# Antibody variants against a Methanocella MJ1316 domain

The target is the MJ1316 RNA cyclic group end recognition domain-containing protein from Methanocella, or possibly one domain of it.

Target sequence: MVTPRDVLNRLKWKEGESIGEATVFYVHRGAPGDSKAISGADIVDLGGFCFELNTGTCIPYHRVYKITYRGRTVFERYKKRADERGI

Starting antibody Fv: VH: QVQLQQSGPRLVRPSQTLSLTCAISGDSVSNTRNVWSWIRQSPSRGLEWLGRTNYSSKWSNDYAVSVKSRITVNPDTSRNQFTLQLNSVTPEDTALYYCARRPLGGDRSIIWGQGTLVTVSS VL: QSALTQPASVSGSPGQSITISCTGTSSDVDLILMLSWYQQHPDKAPKVLLYELSKRPSGVSSRFSGSKSGNTASLTISGLQAEDQADYHCSSSSIDIPGVFGGGTKLTVL

Here is the predicted structure of the unmutated complex.
């Protein structure tokens, strides 16, 4: 099973790829449509459980529901509402 | 390497504005790999993060909800410093104020200023 | 009231292991995932011990370890030494809460 972390690491480290040409879509409660999108260019670190943005905000990989790269979808799964996340 | 030197008044009267300055040496306030923060500490509330500023393609700020209506954190690239302004202070704002630098990525080794004890009193 | 809750104090004897807990609100599991631990000696600024739950910066002893269970993060100090007597703070941020500290835990070495 390919995870958002696997996809983002591939785009960052594989020769010929550029994480900066990716768009990452994640669940954000309170945003329009409970979603936000960021450019892969804004990612400064790919951690074990989350990736860090250039604002210092860390986004957990489990919030990511879609990644596009050079205009094509390279990762997609069902977008969970914030209140559907397991506790 | 990176050092933070704080300055500002130690006594502020209620209803006035608390202003503190954090001067940076060993790095630039506009370095995109750093987040510049203000944090305070009091016996009754412990440590409280107040707000931050950082630069990437533009300046970005974020503030704690508890002070959001009263706080401003401003960078000053010409003097290589950043400031805290907290308006309409009350005695509850009495605290030890720290500025801090958090590097983005890497091991997150935080650099703290020396601290400034600010008393809000008549 | 902080979104992160710590016990006010813990104690242990030299050589023992002790654990300090930090519990987040049940509705924001992201706080625990992005949690850091700080050590603060009297009259000193806090020093980071762990970030992202369990990662140690250079120069931090391996006696300090971190873990989580459910909505609670734990700092474990093994081989307790007198110099470990200090205040310990958990801290985190989430998309919804840009910065928060727990109330702090005073560790007394007996």
């Amino acid at each position: 099973m390919v995870t958002p972390r696997d996809v983002l690491n591939r785009l960052k480290w594989k020769e010929g790829e550029s994480i900066g040409e990716a768009t990452v879509f994640y669940v954000h409660r309170g945003a329009p449509g409970d979603s936000k999108a960021i450019s892969g260019a804004d990612i400064v670190d790919l951690g074990g459980f989350c990736f860090e943005l250039n604002t210092g905000t860390c986004i957990p990989y489990h919030r990511v529901y879609k990644i596009t790269y050079r205009g094509r979808t390279v990762f997609e799964r069902y977008k969970k509402r914030a209140d559907e996340r397991g506790i | 390497q990176v050092q933070l030197q704080q300055s500002g008044p130690r006594l502020v009267r209620p209803s006035q504005t608390l202003s503190l300055t954090c001067a940076i040496s060993g790095d630039s306030v506009s370095n995109t790999r750093n987040v510049w923060s203000w944090i305070r500490q009091s016996p009754s509330r412990g440590l409280e993060w107040l707000g931050r500023t950082n630069y990437s393609s533009k300046w970005s700020n974020d503030y704690a909800v508890s002070v959001k209506s009263r706080i401003t954190v401003n960078p000053d690239t010409s003097r290589n410093q950043f400031t805290l302004q907290l308006n309409s202070v009350t005695p509850e704002d009495t605290a030890l104020y720290y500025c801090a630098r958090r590097p983005l990525g890497g091991d997150r080794s935080i650099i703290w200023g020396q601290g400034t004890l600010v008393t809000v009193s008549s | 009231q902080s979104a992160l809750t710590q016990p006010a104090s813990v104690s242990g004897s030299p050589g023992q292991s002790i654990t300090i807990s930090c519990t987040g609100t049940s509705s924001d599991v992201d706080l625990i995932l992005m949690l850091s631990w700080y050590q603060q000696h009297p009259d000193k600024a806090p020093k980071v011990l762990l970030y992202e739950l369990s990662k140690r910066p250079s120069g931090v002893s391996s006696r300090f370890s971190g873990s989580k269970s459910g909505n609670t993060a734990s700092l474990t100090i093994s081989g307790l030494q007198a110099e470990d007597q200090a205040d310990y703070h958990c801290s985190s941020s989430s998309i919804d809460i840009p910065g928060v500290f727990g109330g702090g835990t005073k560790l007394t070495v007996l």

The site centres on the target's strands and loops from V44 to P60, flanked by Y26, H28, H62 and R63. HC and LC mark the antibody's heavy and light chains, and numbering is sequential along each chain. All structures and binding effects here are computed, not measured. Each step is compared with the parent sequence, the best design so far.

## 1. LC S27A

With LC S27A in CDR-L1, binding is expected to stay level with the parent sequence. Serine has no steady target contact, and alanine only grazes target R29, so the hydroxyl appears to matter little. Serine stays.

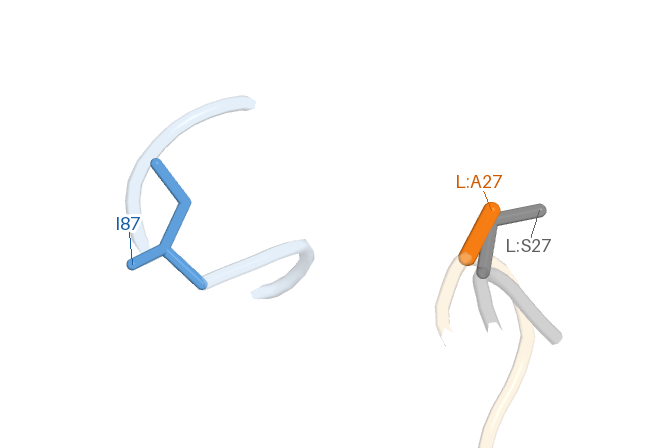
LC S27A near target I87, with the old side chain gray, the new one orange and the target blue. Only one of the repeated predictions is pictured each time, with dashes for its possible hydrogen bonds; a bond that most other predictions lack is treated as absent in the text.

## 2. LC D30S

LC D30S in CDR-L1 produces essentially unaltered predicted binding. Aspartate rests against target P60, hydrogen-bonds to target H62 and forms a salt bridge with target R63. Serine keeps only the proline contact, while HC N54 gains packing against target T55. The lost polar bonds may barely repay the cost of shedding water. The edit is not kept.

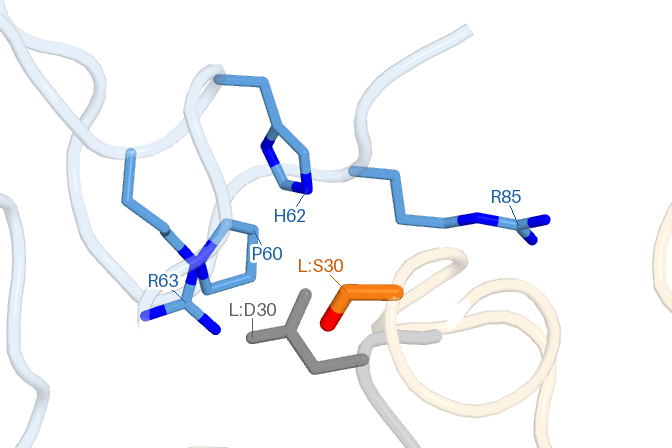
LC D30S with target P60, H62, R63 and R85.

## 3. LC D30L

LC D30L: likely a poorer binder than the parent sequence, by prediction. Leucine cannot make aspartate's bonds to target H62 and R63, but serine loses them without penalty. Hydrophobic bulk beside polar residues is a more plausible problem, though the variant has no reliable pose to confirm it. Aspartate stays.

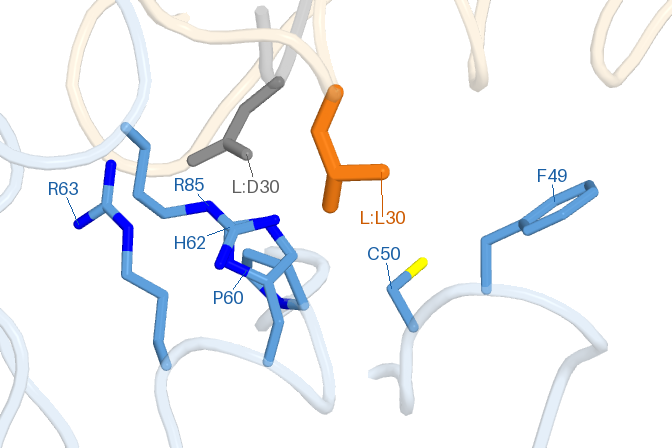
LC D30L with target F49, C50, P60, H62, R63 and R85.

## 4. HC V35L

Once HC V35L is made in CDR-H1, binding is expected to increase. Valine only brushes target T55 and G56, whereas leucine packs against that threonine. A slightly larger aliphatic side chain may better fill the space beside this loop. The edit joins the parent sequence.

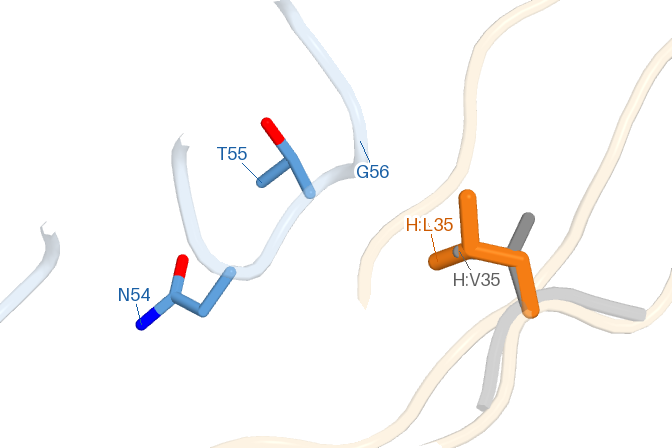
HC V35L with target N54, T55 and G56.

## 5. LC D30E

LC D30E leaves modelled binding about the same. Glutamate preserves aspartate's contacts with target P60, H62 and R63 and adds packing against the arginine, while LC I95 loses its packing with target Y26. The longer acid seems to fit without offering an advantage, and it is not kept.

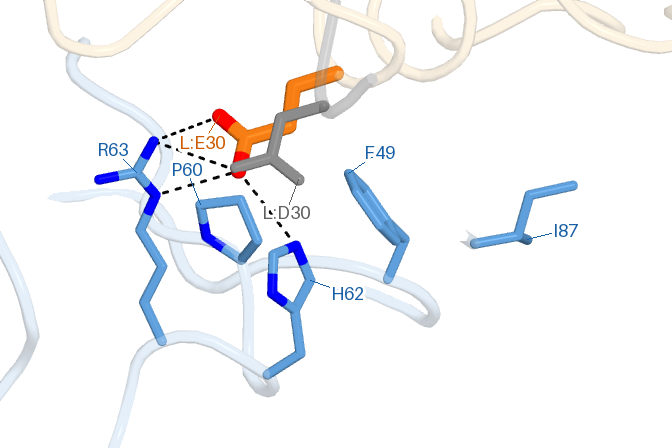
LC D30E with target F49, P60, H62, R63 and I87.

## 6. LC D30Y

LC D30Y: predicted to be a poorer binder than the parent sequence. Tyrosine still lies against target P60 but gives up the bonds to target H62 and R63, and LC M34 loses its packing with target C58. Together with the leucine result, this suggests that bulky, largely hydrophobic side chains fit badly here. Aspartate stays.

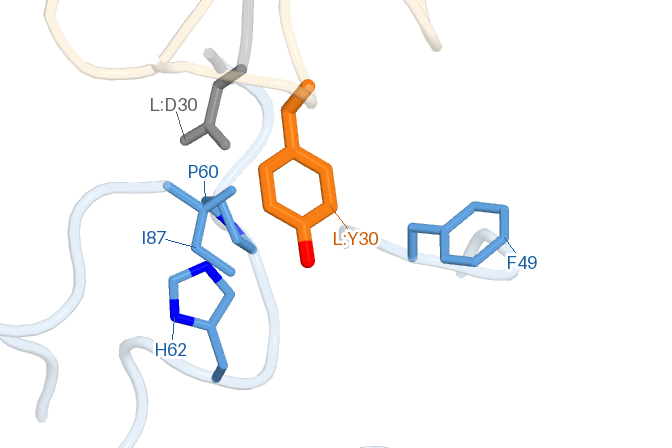
LC D30Y with target F49, P60, H62 and I87, the old binder overlaid on the new pose.

## 7. HC R102H

With HC R102H in CDR-H3, binding is expected to fall sharply. Arginine forms a salt bridge with target E52, while the histidine variant cannot be placed with confidence. Histidine is shorter and mostly neutral, so it probably cannot replace that charge pair. The edit is dropped.

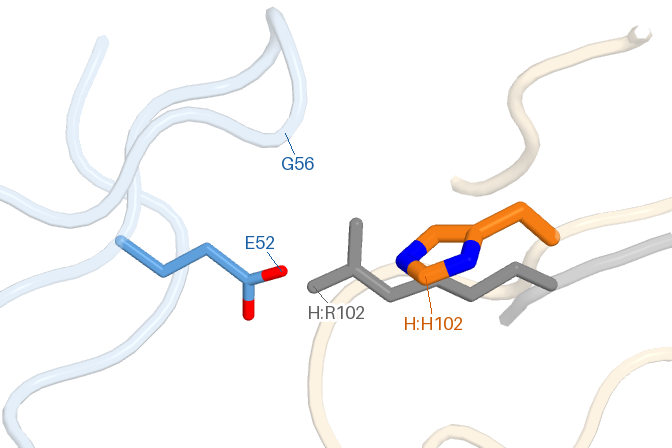
HC R102H with target E52 and G56.

## 8. LC D96S

LC D96S in CDR-L3 produces no clear change in computed binding. Aspartate forms a salt bridge with target R63, and serine makes no lasting contact. As with LC D30S, a single bridge to this arginine looks dispensable, perhaps because the other acid remains. The parent sequence is unchanged.

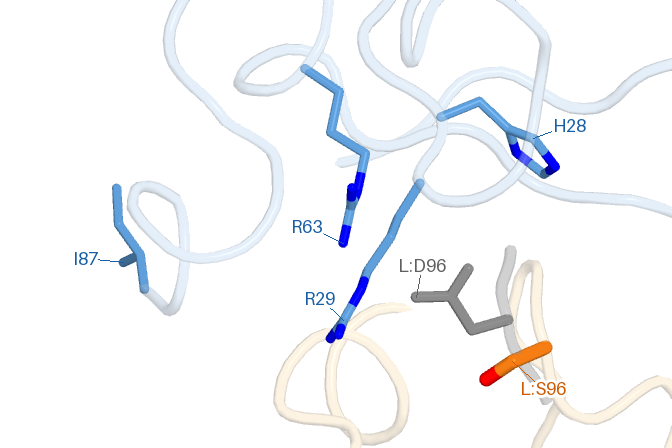
LC D96S with target H28, R29, R63 and I87.

## 9. LC V29D

LC V29D in CDR-L1: predicted to be a better binder than the parent sequence. Valine has no stable target contact, and aspartate only just reaches target R85. Attraction between opposite charges may help, but so faint a contact does not fully explain the gain. The edit is carried forward.

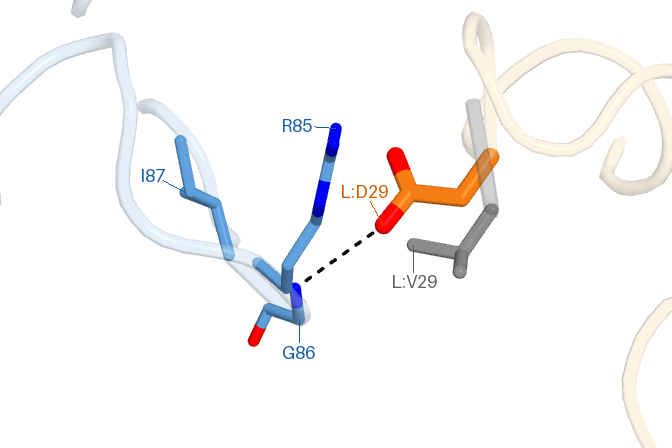
LC V29D with target R85, G86 and I87.

## 10. HC S56Y

Once HC S56Y is made in CDR-H2, binding is expected to hold level. Serine both hydrogen-bonds to target N54 and packs against it. Tyrosine loses the bond but extends the packing to target V44, plausibly an even trade. Serine stays.

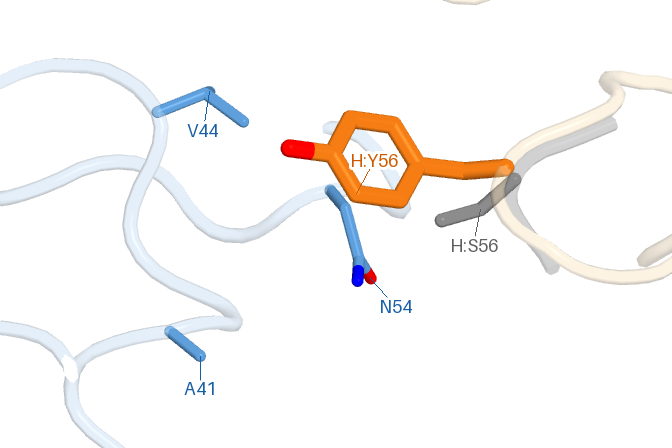
HC S56Y with target A41, V44 and N54.

## 11. HC R102N

HC R102N produces far weaker predicted binding. Asparagine has neither the length nor the charge behind arginine's salt bridge to target E52, and no dependable pose emerges. Read alongside histidine, it suggests that polarity alone is insufficient here. Arginine stays.

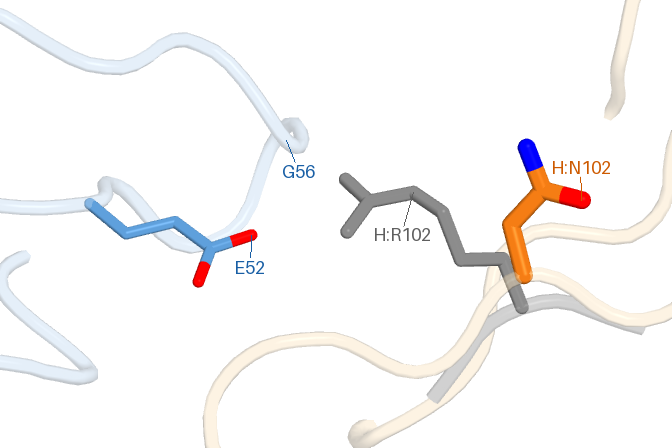
HC R102N with target E52 and G56.

## 12. HC L35I

HC L35I: modelled as on par with the parent sequence. Leucine's packing against target T55 gives way to glancing contact with target T55 and G56, while HC L104 gains packing with target E52. Isoleucine touches the loop as lightly as valine does yet matches leucine, so aliphatic volume may matter more than any particular contact. Leucine stays.

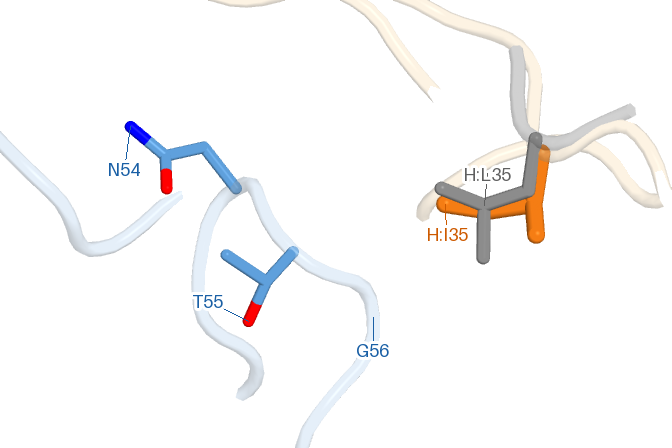
HC L35I with target N54, T55 and G56.

## 13. HC S60Y

With HC S60Y in CDR-H2, binding is expected to rise above that of the parent sequence. Serine hardly reaches target T55, whereas tyrosine packs against it. Meanwhile, HC L35 and HC R52 shift their packing from target T55 to G56. The ring seems to cover the threonine while its neighbours settle against the glycine, enclosing the loop more fully. The edit is carried forward.

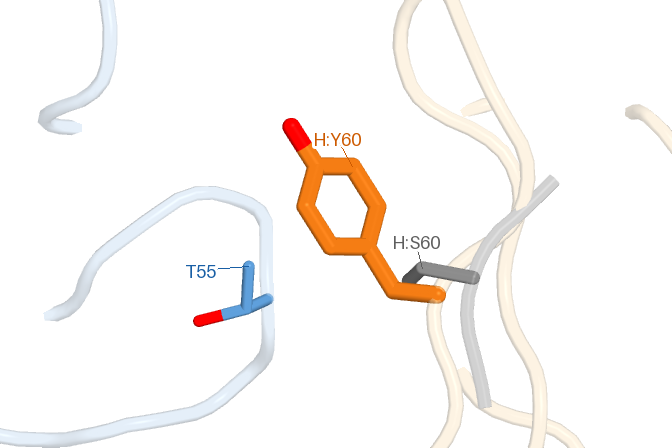
HC S60Y with target T55.

## 14. HC L35H

HC L35H produces much weaker computed binding. Leucine sits against target G56, and the histidine variant yields no trustworthy pose. A rigid, polar ring may be unsuited to a space that accepts valine and favors leucine or isoleucine. The edit is dropped.

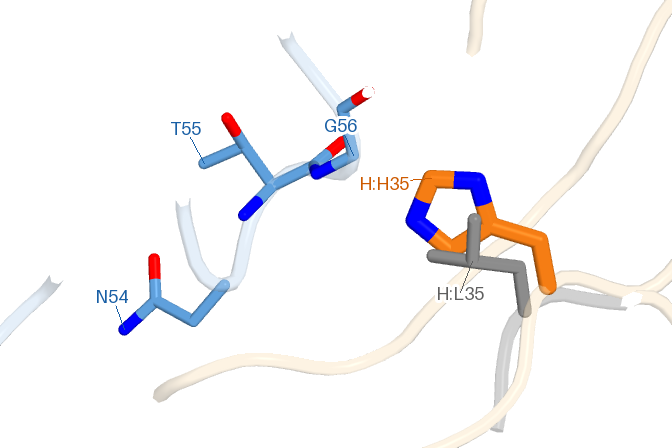
HC L35H with target N54, T55 and G56.

## 15. HC R52T

HC R52T in CDR-H2: predicted to be a far poorer binder than the parent sequence. Arginine hydrogen-bonds to the backbone of target T55 and lies against target G56. Threonine holds no steady contact, and HC L35 also loses its packing with that glycine. The short side chain probably cannot reach the backbone, loosening the fit around the loop. Arginine stays.

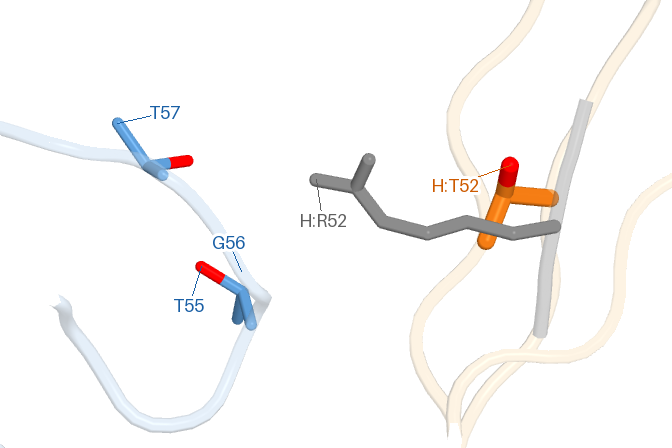
HC R52T with target T55, G56 and T57.

## 16. HC Y60L

Once HC Y60L is made, binding is expected to decrease. Tyrosine's packing against target T55 becomes a light touch on target N54 and T55. HC L35 and HC R52 shift back from target G56 to T55, HC R102 gains a hydrogen bond to the target G56 backbone, and LC L33 loses its packing with target F49. Like serine, leucine apparently cannot cover the threonine as the ring does. Tyrosine stays.

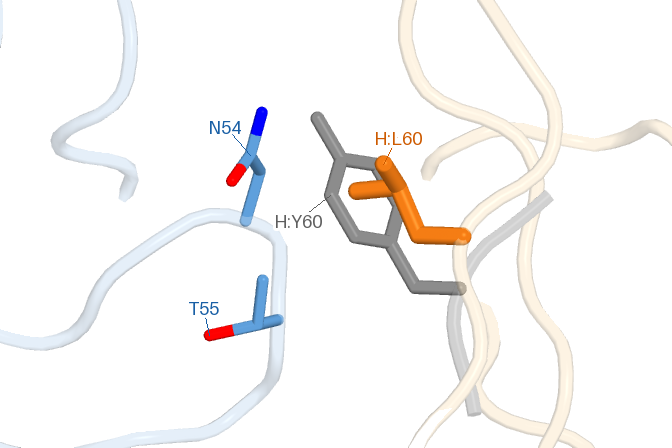
HC Y60L with target N54 and T55.

## The resulting design

The best design combines HC V35L, LC V29D and HC S60Y. It is predicted to bind far better than the starting antibody, and its interface is modelled with confidence.

Final sequence: VH: QVQLQQSGPRLVRPSQTLSLTCAISGDSVSNTRNLWSWIRQSPSRGLEWLGRTNYSSKWYNDYAVSVKSRITVNPDTSRNQFTLQLNSVTPEDTALYYCARRPLGGDRSIIWGQGTLVTVSS VL: QSALTQPASVSGSPGQSITISCTGTSSDDDLILMLSWYQQHPDKAPKVLLYELSKRPSGVSSRFSGSKSGNTASLTISGLQAEDQADYHCSSSSIDIPGVFGGGTKLTVL

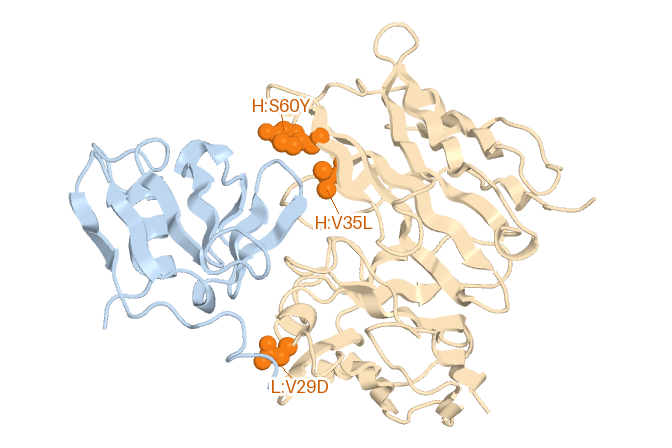
The whole final complex, with the target pale blue, the binder pale orange and the side chains that differ from the start as orange spheres.

## What this target wants from a binder

The predictions favor a long, positively charged side chain facing target E52. HC R102 supplies it, and both histidine and asparagine are very costly replacements. HC R108 and the HC G105 backbone engage the same acid, though neither is varied.

They also favor a close fit around target T55 and G56: arginine at HC 52 to reach the backbone, leucine or isoleucine at HC 35, and tyrosine at HC 60. Threonine at HC 52 and histidine at HC 35 are especially to be avoided, and serine and leucine both fall short at HC 60. HC 56 accepts either serine or tyrosine.

On the light chain, the predictions prefer aspartate to valine at LC 29, near target R85. LC 30 accepts aspartate, glutamate or serine but disfavors leucine and tyrosine, and LC 96 tolerates serine. A modelled salt bridge therefore does not by itself show that a residue is needed. LC L33, LC M34 and LC I95 supply hydrophobic packing around target F49, C50 and C58 to P60, although their individual contributions remain untested.